# Side-chain changes in a minibinder against a bacterial response regulator

The target was a two-component system response regulator from a Deltaproteobacteria bacterium, possibly a single domain of the full protein. The site ran along a helix near its N-terminus and across to a neighbouring loop and the start of a later helix.

Target sequence: MKRNILVVDDEKTFQFSAQIALRRAGYRTEAAGDGEEALGKILDSDARDDPFDLLVLDIRMPRMSGVELIDELIRRGKFIPTIVISSFLDRGLIRELESKGCSTILEKPFPPQELVGTIEDTLSKLATSTAQED

The starting binder, a helical design of 80 residues: SEVFKIAASLYEKYLKTGDLDYLLISFFPLAFAKKEAEKNKEMKEAYKLGEAHLKKVATTEEEAMEKVEKALDKMEKENQ

Predicted complex (target, then binder):
Amino acid sequence: MKRNILVVDDEKTFQFSAQIALRRAGYRTEAAGDGEEALGKILDSDARDDPFDLLVLDIRMPRMSGVELIDELIRRGKFIPTIVISSFLDRGLIRELESKGCSTILEKPFPPQELVGTIEDTLSKLATSTAQED
Amino acid sequence: SEVFKIAASLYEKYLKTGDLDYLLISFFPLAFAKKEAEKNKEMKEAYKLGEAHLKKVATTEEEAMEKVEKALDKMEKENQ
């Protein structure tokens, strides 16, 4: 029953620390360093019937950016709850993310406890909504 | 920032006690904000020392995670 979280960030040290924080909170975790690796892991997890319950996604990554990954997932009809993280936010980026259904955004730097709390809040709200929709 | 306050407190405990677990624990929050840590002389040094120690005591990423997790567990029990 452990929820499975994919951490997508090109900073290996962030991946390392985020996975520790999330595993200590009782989540299963995997990590990816770019959008292509992340997409591959998402497709593999779906093929195993063990989909990710949530993405932690850094927008600024080489090769396939976080926005490009979101667009590709939408194109494929895949809707995974996503917490966006970024070292830089502006109104244009926020509007773009919101238009794609990504309204939970954290600006770096933040403490590990804030990530855990945000994930718990997000998953709790989804569980309540799912139960009500029957 | 709150990240740096946490890290600075832990690094100060390492400097006072010589307990390498505090050095490892200080590395944990700094890894969330490596780029910002590089802008602060003390936090950059704390990050560098913590990373170097972790590489000495762990040969795989999994082993490194275990070392940090054990240090965090110890600290949480001491603060209870």

All structures and outcomes described here were predicted by computation, and none was checked by experiment. Each variant was made from the running best, initially the starting binder, and compared with it.

1. With leucine in place of Val3 and histidine in place of Phe32, the binder's predicted affinity fell sharply. Val3 had rested on the target's Pro109, Phe110 and Pro111, while Phe32 had sat among the target's Phe14, Ser17, Ala18, Phe110, Pro112 and Leu115. The variant could not be placed reliably on the target. A polar imidazole probably suited that largely hydrophobic pocket poorly, though the larger leucine may have contributed. Neither change was kept.

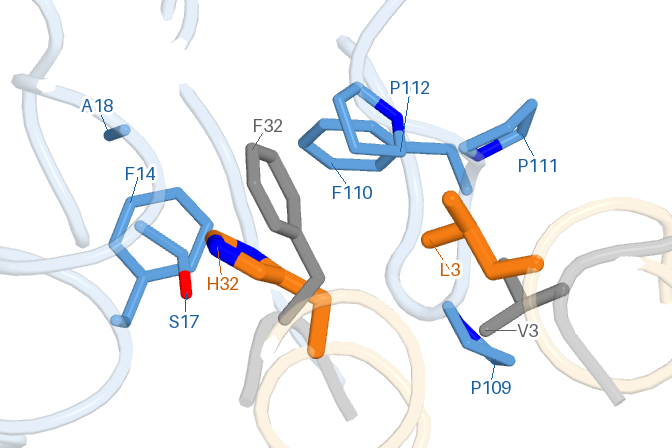
Histidine in place of Phe32 and leucine in place of Val3, with old side chains gray, new ones orange and target residues, including Phe14, Pro109 and Phe110, blue. In every panel, a dashed line is a polar contact in that particular model; the description keeps to bonds found in a majority of the models.

2. Lysine in place of Met65 destabilized the modelled complex. The methionine, on the binder's fourth helix, had lain across the target's Phe16, Gln19 and Ile20. The binder now sat differently, its lysine still touching Phe16 but hydrogen-bonding to the backbone of the target's Ala31 and pairing with the target's Glu37, close to the like charge of its Lys41. These polar contacts apparently did not make up for the original packing, and methionine stayed.

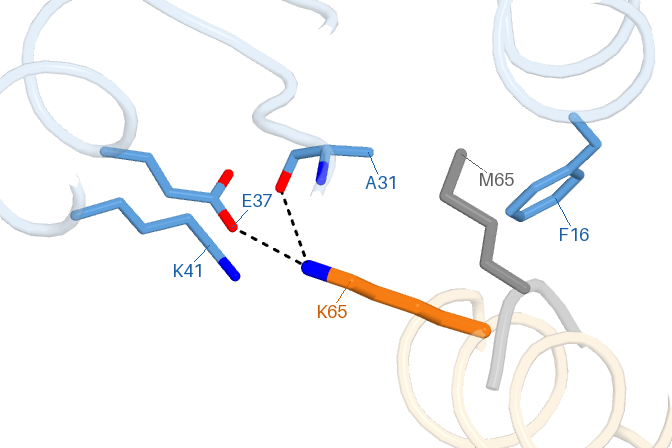
Lysine in place of Met65, with the target's Phe16, Ala31, Glu37 and Lys41.

3. Asparagine in place of Tyr47 yielded a binder expected to grip the target less firmly than the running best. The tyrosine had reached from the third helix to the target's Thr13, and without it no dependable binding arrangement emerged. Asparagine may simply have been too short and polar to supply that packing, and it was dropped.

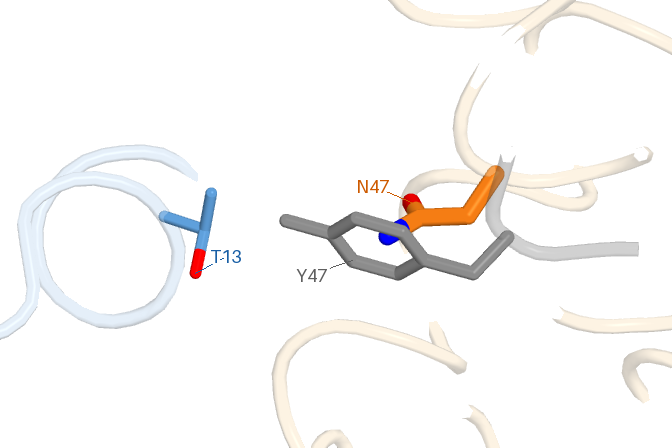
Asparagine in place of Tyr47, with the target's Thr13.

4. Glutamine in place of Phe27, together with aspartate in place of Glu76, was unfavorable for predicted binding. Phe27 had leaned on the target's Phe16, and Glu76 had formed a salt bridge with the target's Arg24. The variant's position on the target was uncertain. Either losing the aromatic contact or shortening the acid could have been responsible, and both changes were discarded.

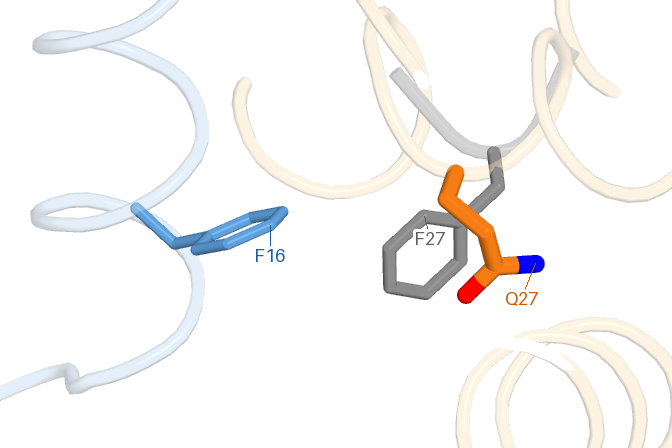
Glutamine in place of Phe27, with the target's Phe16.

5. With tyrosine in place of Phe28 and isoleucine in place of Val57 included, the binder was predicted to outbind the running best. On the second helix, Tyr28 preserved the backbone hydrogen bond to the target's Ser17 and the packing against its Ser17, Ile20, Ala21 and Pro112. Position 57, on the third helix, made no consistent contact before or after. Elsewhere, the binder's Glu69 gained a salt bridge to the target's Arg23. That bridge may have helped, but neither change could be credited alone. Both were carried forward in the new running best.

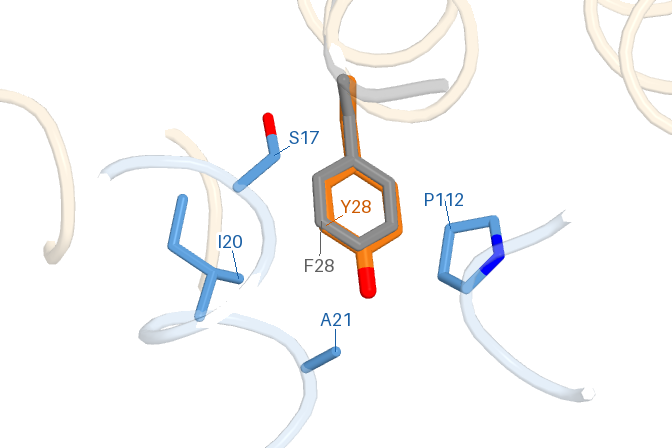
Tyrosine in place of Phe28, with the target's Ser17, Ile20, Ala21 and Pro112.

6. Once aspartate was introduced in place of Ala33 and lysine in place of Leu54, computed affinity fell. Ala33 had touched the target's Pro109, whereas the aspartate met the target's Thr13, and the lysine gave up the leucine's contact with the target's Phe16. The whole binder shifted: its Val3 left the target's Phe110 and Pro111 for Thr13 and Phe16, and its Phe27 came off Phe16. Placing charges at two nonpolar contacts plausibly disturbed the fit, and neither was retained.

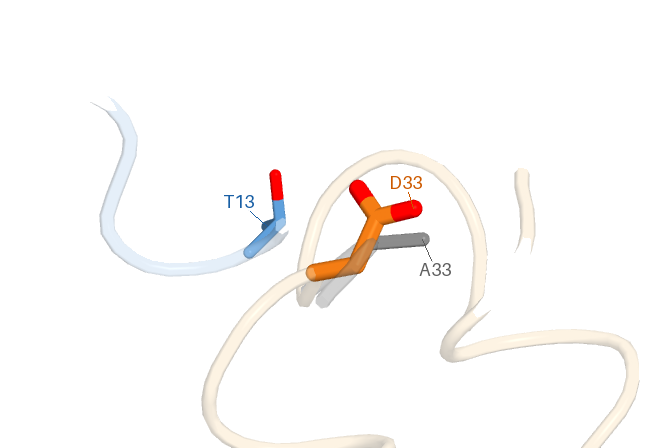
Aspartate in place of Ala33, with the target's Thr13.

7. The modelled effect of aspartate in place of Ala64 was to destabilize the complex severely. The alanine's methyl group, on the fourth helix, had sat against the target's Phe16, and the variant found no convincing way to dock. Burying a carboxylate against that ring would probably cost hydration with little in return. Alanine remained.

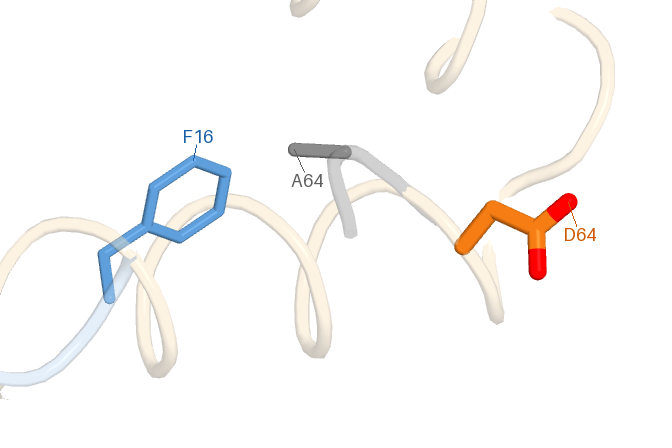
Aspartate in place of Ala64, with the target's Phe16.

8. Glycine in place of Ala31 gave a binder predicted to hold the target more firmly than the running best. The alanine, on the second helix, had pressed on the target's Thr13, while glycine only grazed Thr13, Phe14 and Ser17. The binder's Phe32 now also reached the target's Pro111, and its Glu69 lay against the target's Arg23. On the other hand, its Val3 lost the target's Phe110 and its Glu38 came near the like-charged target Glu11. Glycine usually costs helix stability, but removing the methyl may have let this helix settle closer. The change was carried forward.

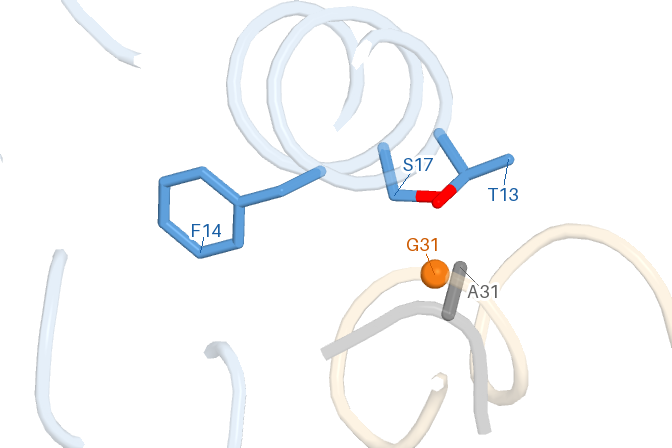
Glycine in place of Ala31, with the target's Thr13, Phe14 and Ser17.

9. Glutamate in place of Phe32 was strongly unfavorable for computed binding. The ring had filled the pocket between the target's Phe14 and its Phe110 to Pro112 stretch, and with glutamate there was no trustworthy model of the complex. Made alone, this change showed the sensitivity of position 32, most likely because a charge cannot stand in for a buried hydrophobic ring. Phenylalanine was kept.

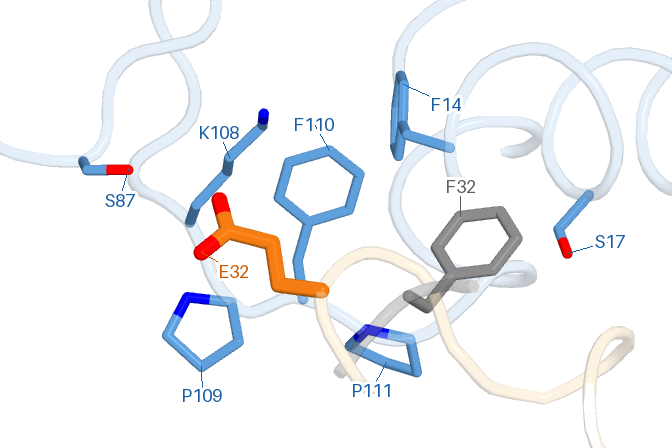
Glutamate in place of Phe32, with target residues including Phe14, Ser17, Phe110 and Pro111.

10. Carrying tyrosine in place of Ala64 and aspartate in place of Met65, the binder was expected to underperform the running best by a wide margin. Both original residues had contacted the target's Phe16, and the methionine also covered its Gln19, Ile20 and Arg23. No binding mode could be assigned with confidence. Crowding at position 64, charge at position 65 or both could explain this, and the pair was set aside.

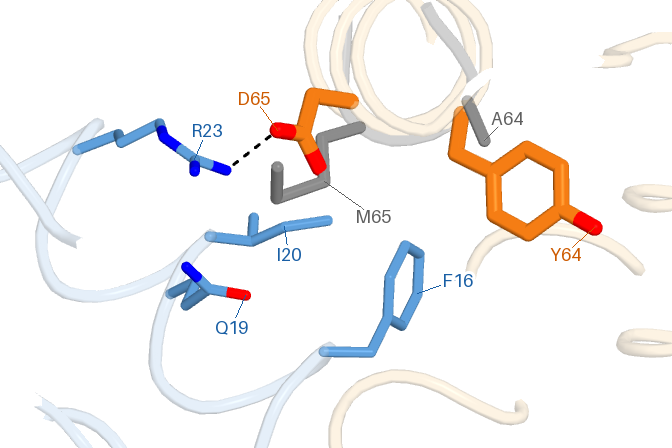
Tyrosine in place of Ala64 and aspartate in place of Met65, with the target's Phe16, Gln19, Ile20 and Arg23.

11. With tyrosine in place of Leu54, predicted affinity dropped. Either side chain reached the target's Phe16 from the third helix, and the binder's Glu38 was no longer near the target's Glu11, so the contacts did not explain the loss. Perhaps leucine's shape fitted the space better. The running best was unchanged.

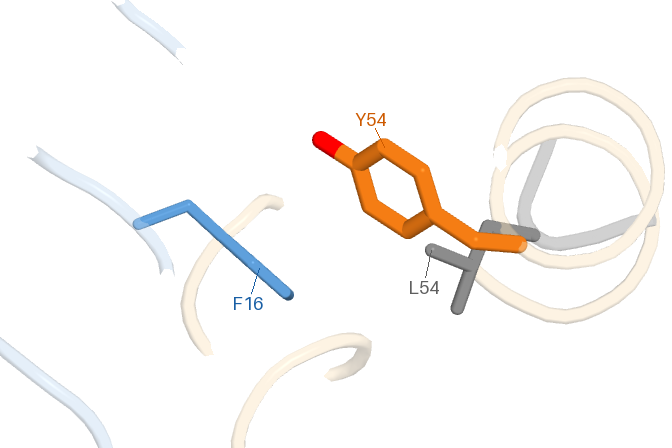
Tyrosine in place of Leu54, with the target's Phe16.

12. Tyrosine in place of Phe32 and asparagine in place of Lys34 together destabilized the predicted complex. Tyr32 hydrogen-bonded to the backbone of the target's Ser17 but lost the phenylalanine's contacts with the target's Ala18, Pro111 and Leu115. Asn34 made hydrogen bonds to the target's Glu11 and Thr13, against which the lysine had packed. The added hydrogen bonds seemingly did not repay the lost packing, although the two changes were not separated. Neither went forward.

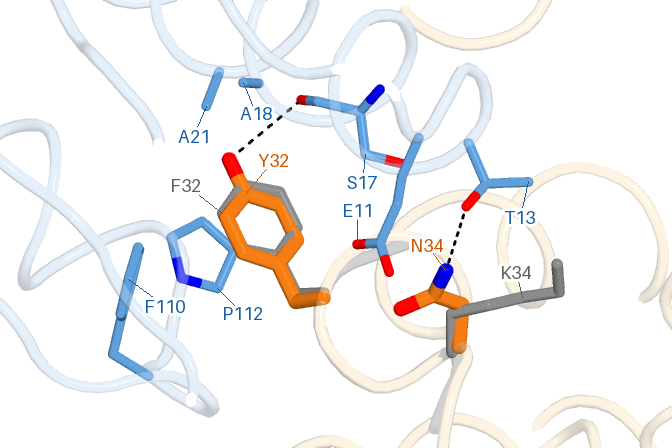
Tyrosine in place of Phe32 and asparagine in place of Lys34, with target residues including Glu11, Thr13, Ser17 and Phe110.

13. Aspartate in place of Glu12 produced a binder modelled to grip about as firmly as the running best. Neither acid, on the first helix, made lasting contact with the target, which probably explains the indifference. Glutamate stayed.

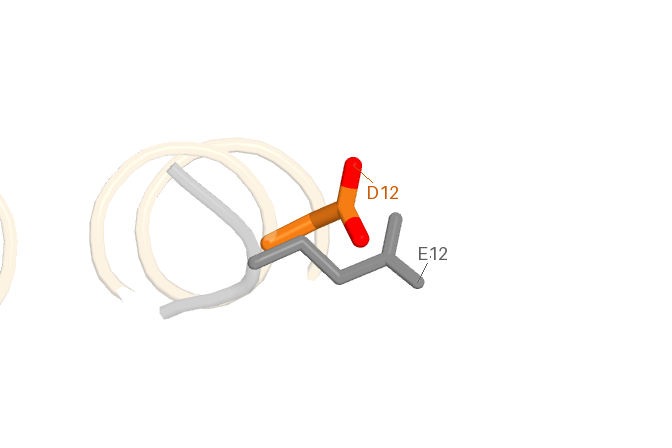
Aspartate in place of the binder's Glu12, with no target residue near enough to be drawn.

14. Glycine in place of Leu54 was highly unfavorable for predicted binding. It removed the side chain that had met the target's Phe16, and the binder no longer had a well-defined position. Lost packing and a more flexible third helix may both have counted. Taken with the lysine and tyrosine variants, this suggested a need for a medium-sized aliphatic residue, and leucine was retained.

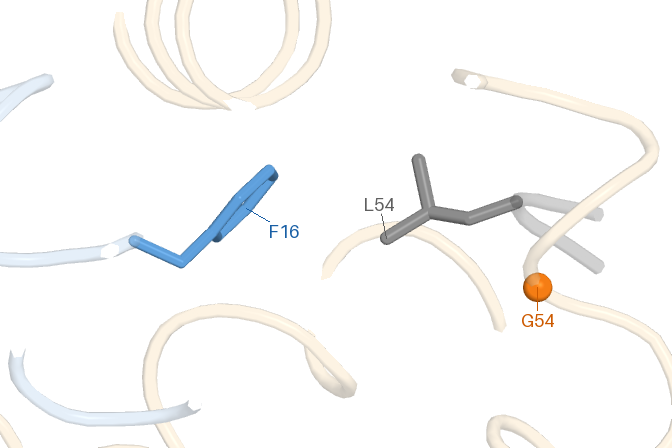
Glycine in place of Leu54, with the target's Phe16.

15. With tyrosine in place of Leu72 included, the binder was predicted to bind less well than the running best. Both residues lay against the target's Arg24 from the fourth helix. An aromatic ring can stack well on arginine, but no benefit appeared here, and the contacts offered no clear reason for the decline. The change was dropped.

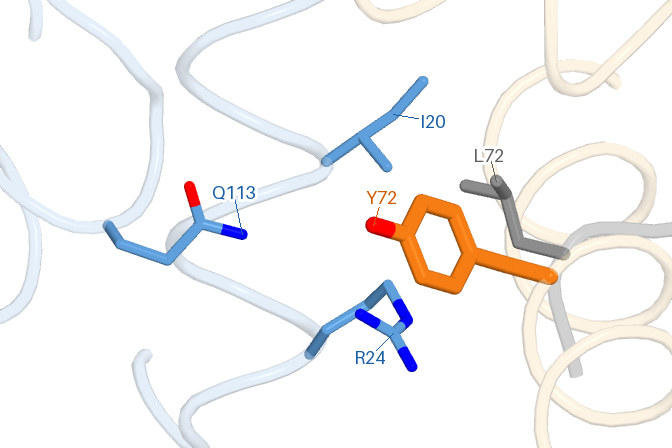
Tyrosine in place of Leu72, with the target's Ile20, Arg24 and Gln113.

16. When lysine was introduced in place of Glu36, computed affinity held roughly steady. The glutamate, on the second helix, had only brushed the target's Pro109, and the lysine found no regular partner. The position seemed too peripheral for a charge reversal to matter, and the change was not adopted.

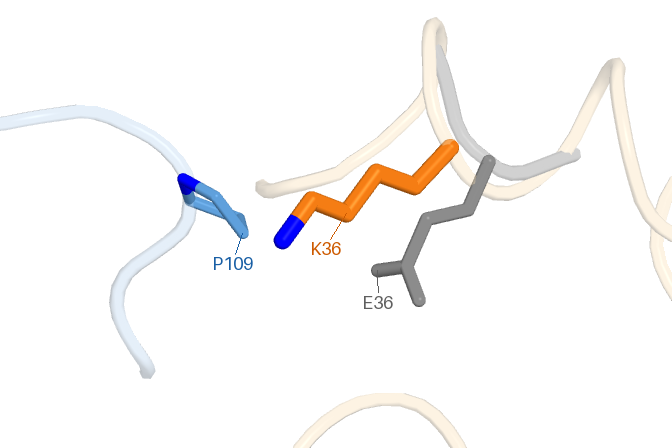
Lysine in place of Glu36, with the target's Pro109.

17. Phenylalanine in place of Glu69 left the modelled complex less stable. The ring lay against the target's Arg23 and Arg24, as the glutamate had, but could not form the salt bridge to Arg23. Since the packing survived, the charge was probably what this fourth-helix position contributed. Glutamate was kept.

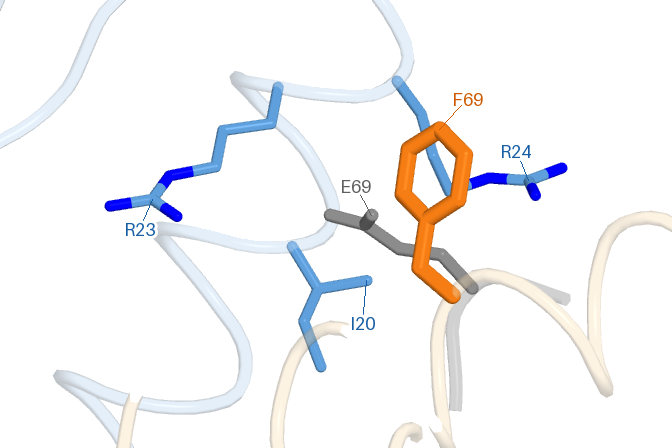
Phenylalanine in place of Glu69, with the target's Ile20, Arg23 and Arg24.

18. Arginine in place of Lys34, with alanine in place of Glu42, had essentially no effect on predicted binding. Arginine kept the lysine's contact with the target's Thr13 but not with its Glu11, and position 42, on the third helix, did not engage the target in either form. A conservative swap at the rim and a change away from the interface plausibly altered little. The running best stood.

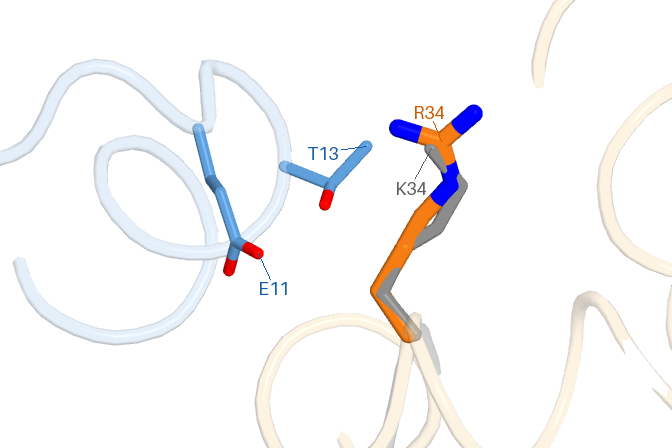
Arginine in place of Lys34, with the target's Glu11 and Thr13.

19. Tyrosine in place of Pro29 was strongly favorable for predicted binding. The proline had made no persistent contact, whereas the tyrosine settled against the target's Pro112. The binder's Val3 regained the target's Phe110, while its Glu69 lost packing against the target's Arg23 but kept the salt bridge. The gain may have come from the new ring contact, from relieving the second helix of a proline, or from both. The change was carried forward.

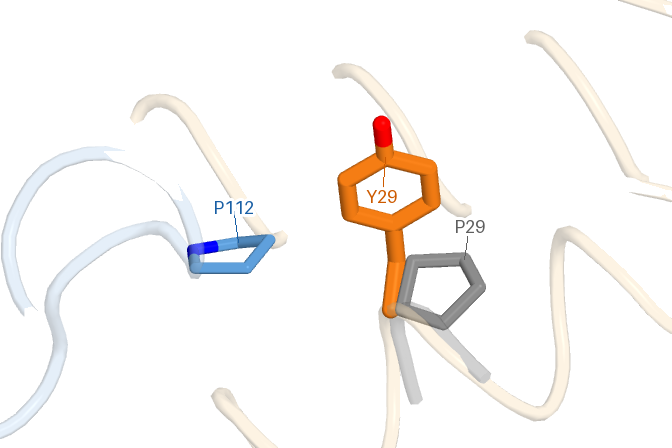
Tyrosine in place of Pro29, with the target's Pro112.

That variant was the best overall, with a confidently modelled interface and far better predicted binding than the start. It carried tyrosine in place of both Phe28 and Pro29, glycine in place of Ala31 and isoleucine in place of Val57.

Final sequence: SEVFKIAASLYEKYLKTGDLDYLLISFYYLGFAKKEAEKNKEMKEAYKLGEAHLKKIATTEEEAMEKVEKALDKMEKENQ

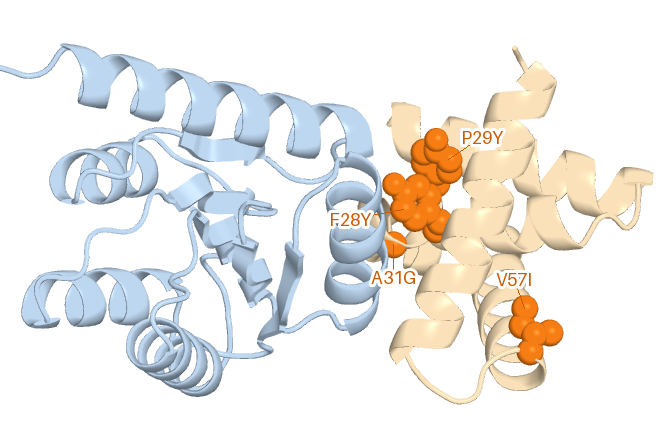
The whole final complex, with the target pale blue, the binder pale orange and the side chains that differ from the start as orange spheres.

Against this target, the predictions favored a hydrophobic centre with an acidic flank. On the binder's second helix, that meant phenylalanine at 32 for the pocket by the target's Phe14 and Phe110, aromatic rings at 28 and 29 (tyrosine at both) against the target's Pro112, and glycine at 31, facing the target helix. Around the target's Phe16 they favored a close nonpolar collar of the binder's Phe27, Leu54, Ala64 and Met65, joined by Val68, which was never varied. The binder's Tyr47, against the target's Thr13, was also preferred to a short polar residue.

Facing the target's Arg23 and Arg24, the predictions favored glutamate at binder position 69 and leucine at 72, with the binder's Glu62, Asp73 and Glu76 supplying further modelled salt bridges. They argued against polar or charged groups in the pocket, charges around the target's Phe16, enlarging or removing the side chain at binder position 54, and aromatic replacements at 69 or 72. The changes tried at the peripheral binder positions 12, 36 and 42 made little predicted difference.